Q: The target is a DUF222 domain-containing protein from Nocardia, or possibly one domain of it: MALDITAELITSDITPEYARYFPTNQGGHWLLSWLPEIPLTREQAINGMVLDETLSDPHLTDTATAMELAAHRARTLGTTLAAVVIRLSIRILEREAPEPPTPIPPPMTPSQPPEPIPTP

The starting binder is a nanobody, numbered sequentially along its chain: QVQLQESGGGLVQSGGSLRLSCAASRNVSFMFHAGWYRQAPGNQRELVASITLRGITHYVDSVKGRFTISRDIAENTVYLQMNSLNPEDTAVYYCKGIFVEDFDVEPYWGKGTQVTVSS

Predicted starting complex, target first:
């Protein structure tokens, strides 16, 4: 399992959850697809994506240490492991197929339509 | 309180098949992770197969291609389809489930079901 980390989007090769960067006039913040109400730093967004991948690992149930690390990661996001598990579980149950991540919004410049073909 | 109940064990001839079921008690969270373990006499309990809520699975090498773990989320039940059984598969099979209870995430074990494969 691995994360793909770009300047504005973090995605996973094993889950449909993602993190997206939202610029503001005063810098910006990250949001997790499964925890959208908490503005996050980049490091917290990475931690949230790592937490989701960890909870999706079929080997997780074999070690108490992995569960405690997952609980620690949840606390760095201002939440609990139980709340994370409930939240992710609801999202999984509401999906039959993963949706692709939405495209990153373009930079704050105007959209430019294709140049019209000149006519004589 | 979470309770797990295994069923489907029994005596089967070599080459045969069995389907184990593990149902969680009512009024609990669904299992976000579940697994089957087995213990033969004189051995330690070992993982056989596991499945996550997203449906990601893992199998120990000795059962790959013969056993299939699956789940029914709505019934809060996990299954183990065991095909091409041989005497080395003889063991007590245990279900393990991970649940949210109160404010904690906790593992629970079933009481086990005997699988005996005769020659």

A: All structures and changes in binding here are predicted, not measured.

Q: Does F30W/K96G/D104N weaken or strengthen the grip? Binder F30, in CDR1, rests on target S89, while K96 and D104, in CDR3, graze target T61 and A82.

A: It is predicted to weaken it. W30 spreads over target I86, S89 and L93, but G96 makes no lasting contact and framework Y37 loses its hydrogen bond to target D62. The contacts don't single out a cause.

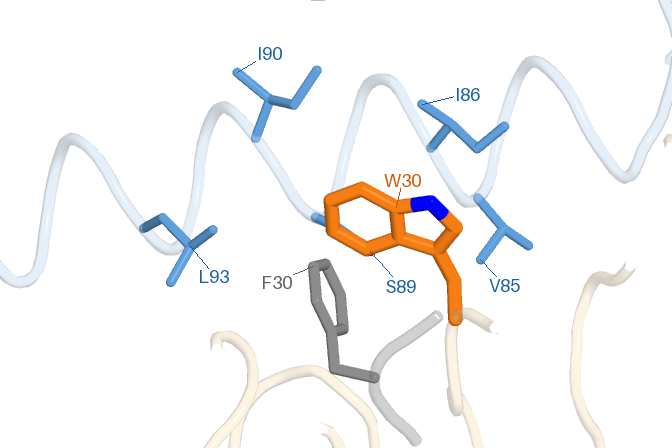
F30W beside target I86, S89 and L93, with the old side chain gray, the new one orange and target residues blue. Throughout, dashed lines are the polar contacts of just the one model drawn; the text follows the consensus of the predictions, so the two can differ.

Q: How does F30L/S50V/I56V fare against the starting design? In CDR2, S50 brushes target P58, and I56 lies against target S56 and P58.

A: It fares worse in the predictions. L30 trades target S89 for V85, and both valines touch target P58, but V56 no longer reaches target S56. The smaller side chains at 30 and 56 may cover the surface less well.

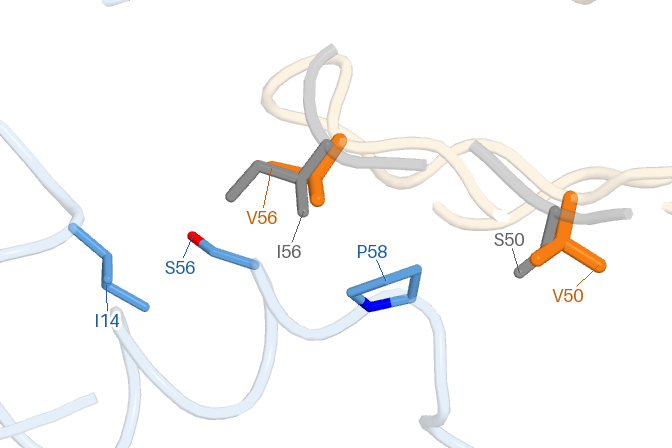
I56V and S50V near target I14, S56 and P58.

Q: Would you expect F32G/D104G to destabilise the complex? F32, in CDR1, sits against target L55, M67 and V85, while D104 lies at the margin.

A: Yes, severely, and no reliable binding arrangement emerges. Glycine has no side chain to cover that hydrophobic patch, so losing the F32 ring is the likelier cause.

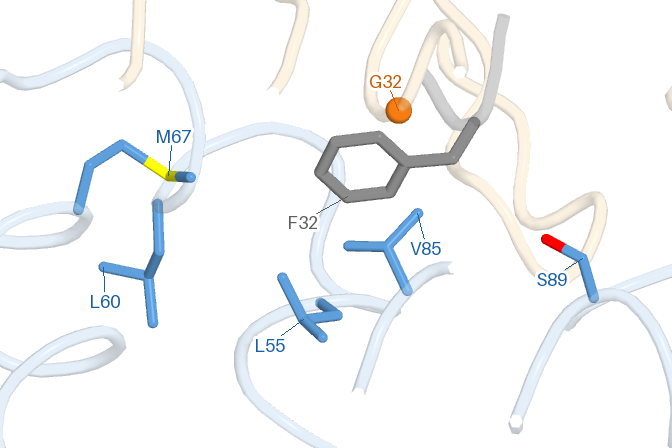
F32G with target L55, M67 and V85.

Q: Is F32L/I56L/V100F worth ordering? Besides F32 and I56, it changes V100 in CDR3, which contacts target A82 and V85.

A: No, predicted binding drops sharply. L32 keeps target M67 and V85 but loses L55, L56 adds target I14, and F100 shifts to target L81 and A82. Leucine may underfill the space at 32, while a ring may be too bulky at 100.

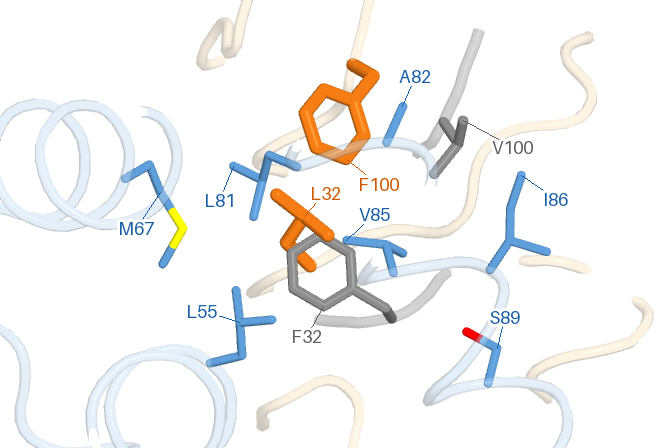
F32L and V100F among target L55, M67, L81, A82 and V85.

Q: What does F32D/I98V do to the grip? F32 covers the hydrophobic patch, and I98, in CDR3, just reaches target T61 and M67.

A: The predicted grip is far weaker, and the binder cannot be placed with confidence. Burying aspartate's charge against nonpolar side chains is probably costly, and shortening residue 98 is unlikely to compensate.

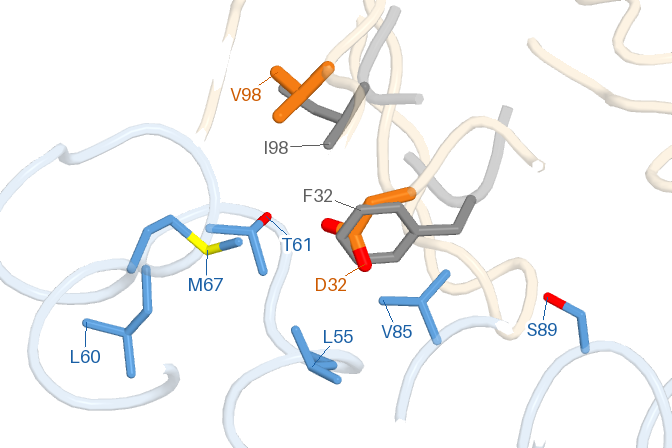
F32D and I98V near target L55, T61, M67 and V85.

Q: How does I98F/D104E compare? Both old residues make only glancing contact, I98 with target T61 and M67, and D104 with target A82.

A: It fares better in the predictions and becomes the current lead. F98 settles against target M67, while E104 stays peripheral. Binder L53 takes over target L55 from F32, and the Y37 hydrogen bond disappears. Aromatic rings pair well with methionine, so F98 is the likelier contributor, though it isn't tested alone.

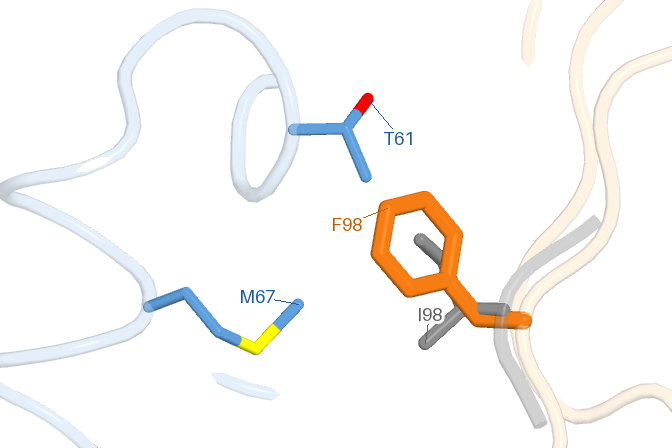
I98F beside target T61 and M67.

Q: Would S50G/E104L/V105L destabilise the complex? In the current lead, S50 hydrogen-bonds to the backbone of target P58, E104 skims target A82, and V105, in CDR3, contacts target L81 and A82.

A: Yes, it is likely destabilised. L105 reaches target M67, L81 and V85, but G50 loses its bond. Binder T52 also loses a bond to the target S56 backbone, and L53 leaves target L55 and L88. A looser CDR2 may outweigh the gains.

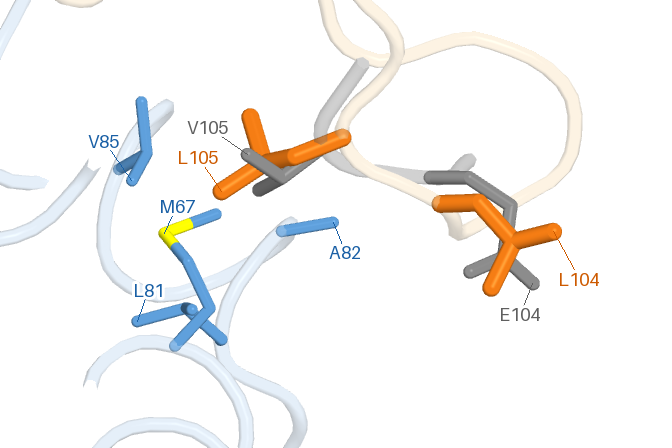
V105L and E104L near target M67, L81, A82 and V85.

Q: Does H58T/V100M bind better or worse than the current lead? H58, in CDR2, lies against target P58 and H59, and V100 against target A82, V85 and I86.

A: Predicted binding is much worse, with no dependable placement of the binder. Threonine may fall short of the target loop, or the long methionine may fit poorly against the helix.

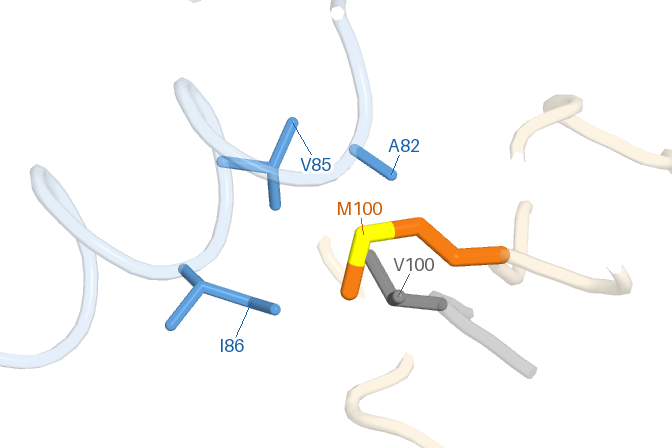
V100M with target A82, V85 and I86.

Q: Does F30N/R54Q tighten or loosen the grip? F30 touches target S89. R54, in CDR2, forms salt bridges with target E17 and D52 and contacts target T15, S56 and I92, close to the like-charged target R95.

A: It is predicted to loosen it. N30 hydrogen-bonds to target S89 and Q54 to target D52 and R95, but the salt bridges go, and F98 leaves target M67. Neutral hydrogen bonds may not make up for lost charge pairing and aromatic packing.

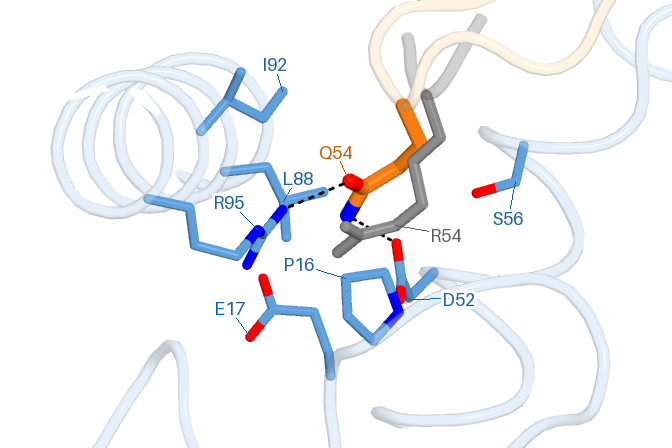
R54Q among target E17, D52, I92 and R95.

Q: How does H33N/R54Y/F98L fare? H33, in CDR1, hardly reaches target L55, R54 has its salt bridges, and F98 rests on target M67.

A: It is predicted to fare worse than the current lead. N33 and L98 both contact target L60 and T61, and L98 keeps target M67. Y54 hydrogen-bonds to target D52 but carries no charge, so the missing salt bridges are again a plausible cause.

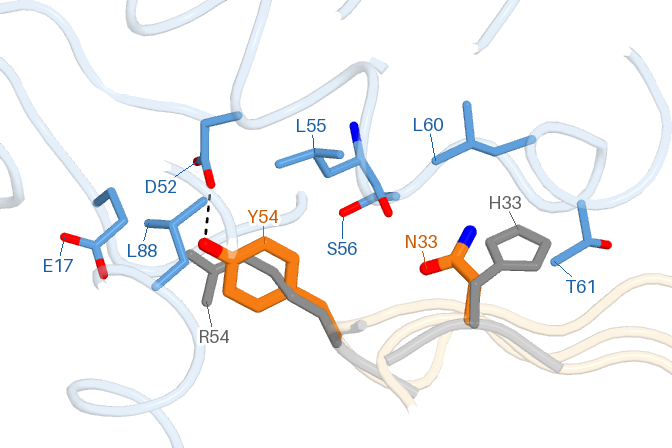
R54Y and H33N near target E17, D52, L60 and T61.

Q: Would you expect T52L/F98M to destabilise the complex? T52, in CDR2, lies along target S56, D57 and P58 and hydrogen-bonds to the backbone of the first. F98 touches target M67.

A: Yes, the expected loss of stability is large. L52 keeps the same neighbours but has no hydroxyl for the bond, and binder R54 and I56 lose target S56 and P58 respectively. M98 touches target T61 and M67. Leucine may disturb the seating of CDR2, and losing the ring at 98 could add to that.

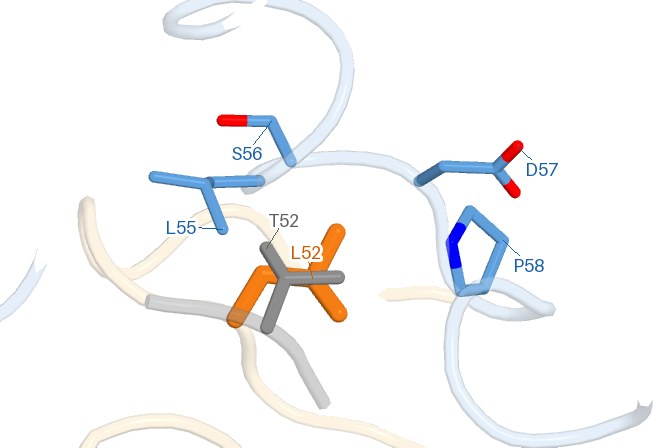
T52L alongside target S56, D57 and P58.

Q: Should I order L53V/R54S over the current lead? L53, in CDR2, nestles among target L55, L88, S89 and I92, next to the salt-bridging R54.

A: No, predicted binding falls. Both new residues keep only target I92. They are probably too short to reach the rest of the hydrophobic surface and the acidic partners.

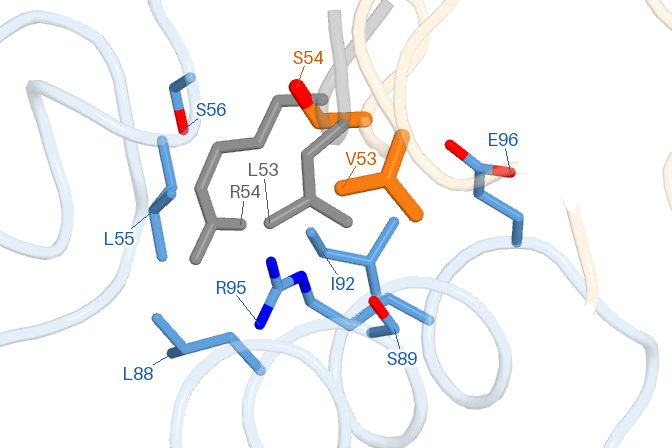
R54S and L53V near target L55, L88, S89 and I92.

Q: Does I56K/F99V/P107A weaken or strengthen the grip? I56 contacts target I14 and P58, while F99 and P107, in CDR3, have no persistent target contact.

A: It is predicted to strengthen it, making this the current lead. K56 keeps only target P58, and V99 and A107 stay off the target. Binder F30 gains target V85, R54 gains target P16, and H58 hydrogen-bonds to target H59, but other contacts go, including the T52 backbone bond. The contacts don't clearly explain the improvement.

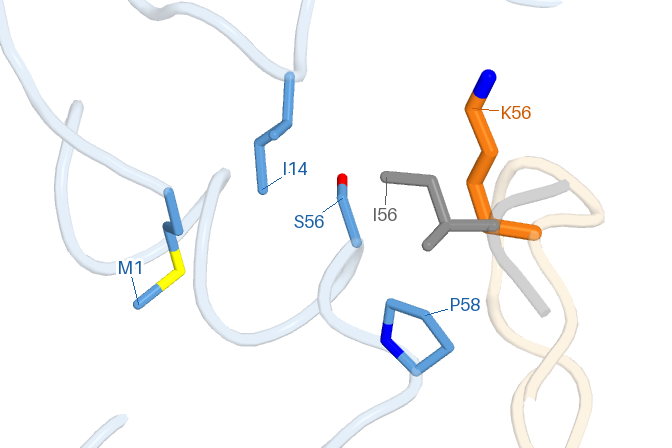
I56K near target I14, S56 and P58.

Q: How does T52N/E106G compare with the current lead? T52 now lies on target S56, D57 and P58 without a hydrogen bond, and E106, in CDR3, makes no regular contact.

A: It fares better in the predictions and takes over as the current lead. N52 restores the bond to the target S56 backbone, and H33 gains target T63, though S50 loses its backbone bond. The amide plausibly suits this polar spot, but G106, while off the target, could also help by changing loop flexibility.

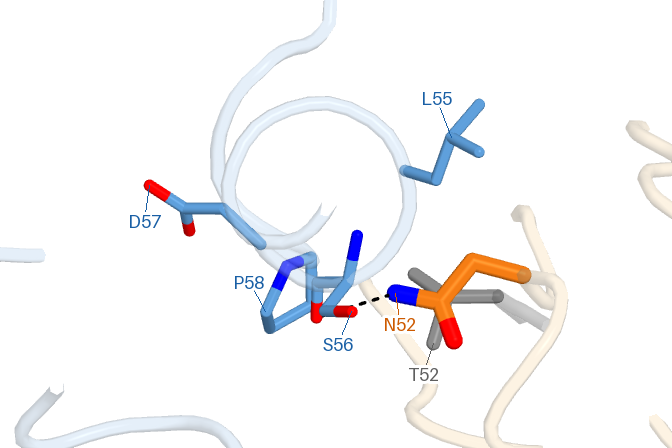
T52N beside target S56, D57 and P58.

Q: Would H33V/F98N/F103L destabilise the complex? H33 and F98 now both press on target T63 and M67, while F103, in CDR3, skirts target T80 and A82.

A: Yes, that is the prediction. V33 and N98 keep target M67 but lose T63, L103 remains marginal, and H58 leaves target P58. The rings at 33 and 98 probably cover this helix better than smaller side chains do.

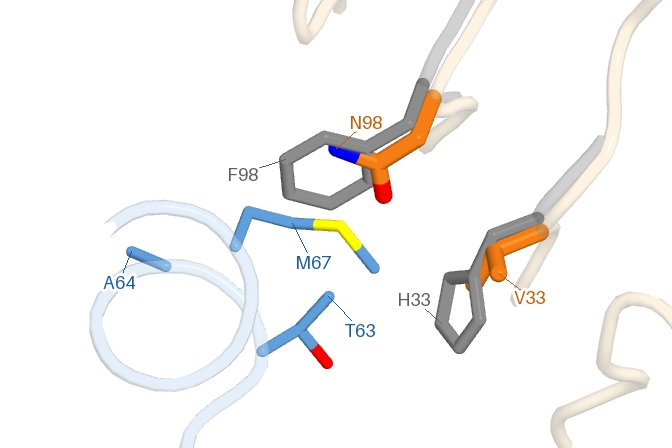
F98N and H33V near target T63, A64 and M67.

Q: Does F32M/S50Q bind better or worse? F32 contacts target M67 and V85, and S50 only brushes target P58.

A: Much worse, by prediction. M32 adds target L55, and Q50 hydrogen-bonds to target D62 and the P58 backbone. However, H33 moves off target T63 and M67, and L53 off target L55. Losing the rigid ring or enlarging residue 50 may displace these neighbours.

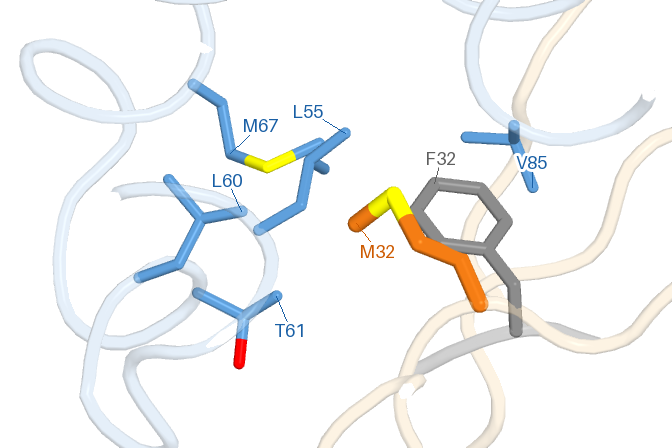
F32M among target L55, M67 and V85.

Q: What does H58Y/V100I do to the grip? H58 touches target P58 and T61, and V100 touches target A82, V85 and I86.

A: The predicted grip is essentially unchanged, so the current lead stays. Y58 keeps target P58 but not T61, I100 keeps all of valine's partners, and F30 loses target S89. Swapping ring for ring and one branched side chain for another probably preserves the fit.

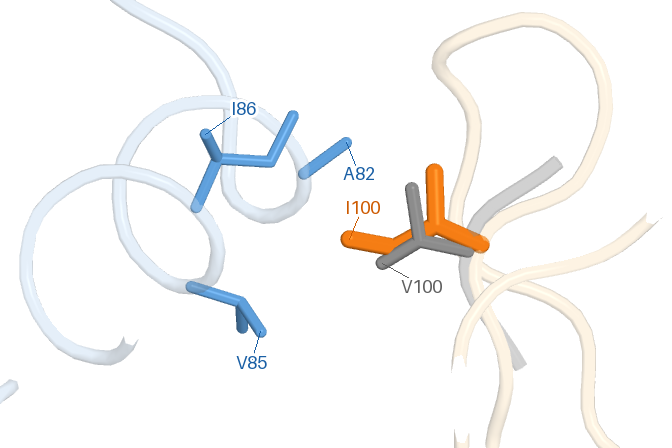
V100I with target A82, V85 and I86.

Q: Which design is best overall?

A: The one carrying T52N/I56K/I98F/F99V/D104E/E106G/P107A. It is predicted to bind far better than the start, with a confidently modelled interface.

Its sequence is: QVQLQESGGGLVQSGGSLRLSCAASRNVSFMFHAGWYRQAPGNQRELVASINLRGKTHYVDSVKGRFTISRDIAENTVYLQMNSLNPEDTAVYYCKGFVVEDFEVGAYWGKGTQVTVSS

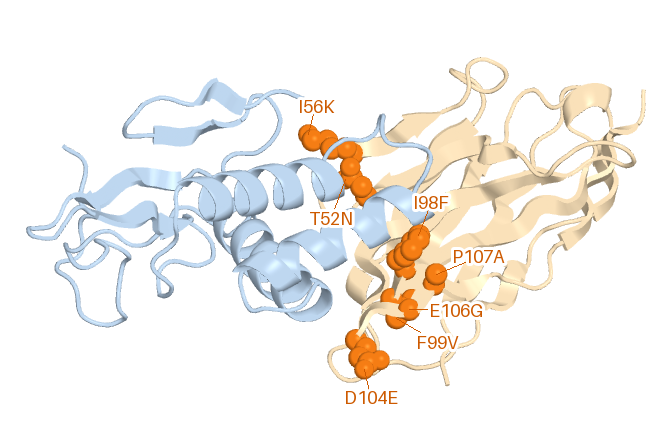
The final complex, with the target pale blue, the binder pale orange and side chains that differ from the start as orange spheres.

Q: What does this target want from a binder?

A: Edits always come in groups, so each preference is an inference. The predictions favor hydrophobic cover of the target helices: binder F32 on target M67 and V85, F30 on target V85 and S89, rings at 33 and 98 on target T63 and M67, and L53 on target L55, L88 and I92. Valine or isoleucine at 100, together with V105, suits the helix around target A82.

In CDR2, they favor arginine at 54 to pair with target D52, asparagine at 52 to bond with the target S56 backbone, serine at 50, and a ring at 58 against target P58. Lysine is accommodated at 56.

They argue most strongly against replacing F32, since every variant that does so is predicted to be far worse. They also disfavor removing the charge at 54, shrinking 53, giving up the ring at 98, and placing leucine at 52 or phenylalanine or methionine at 100.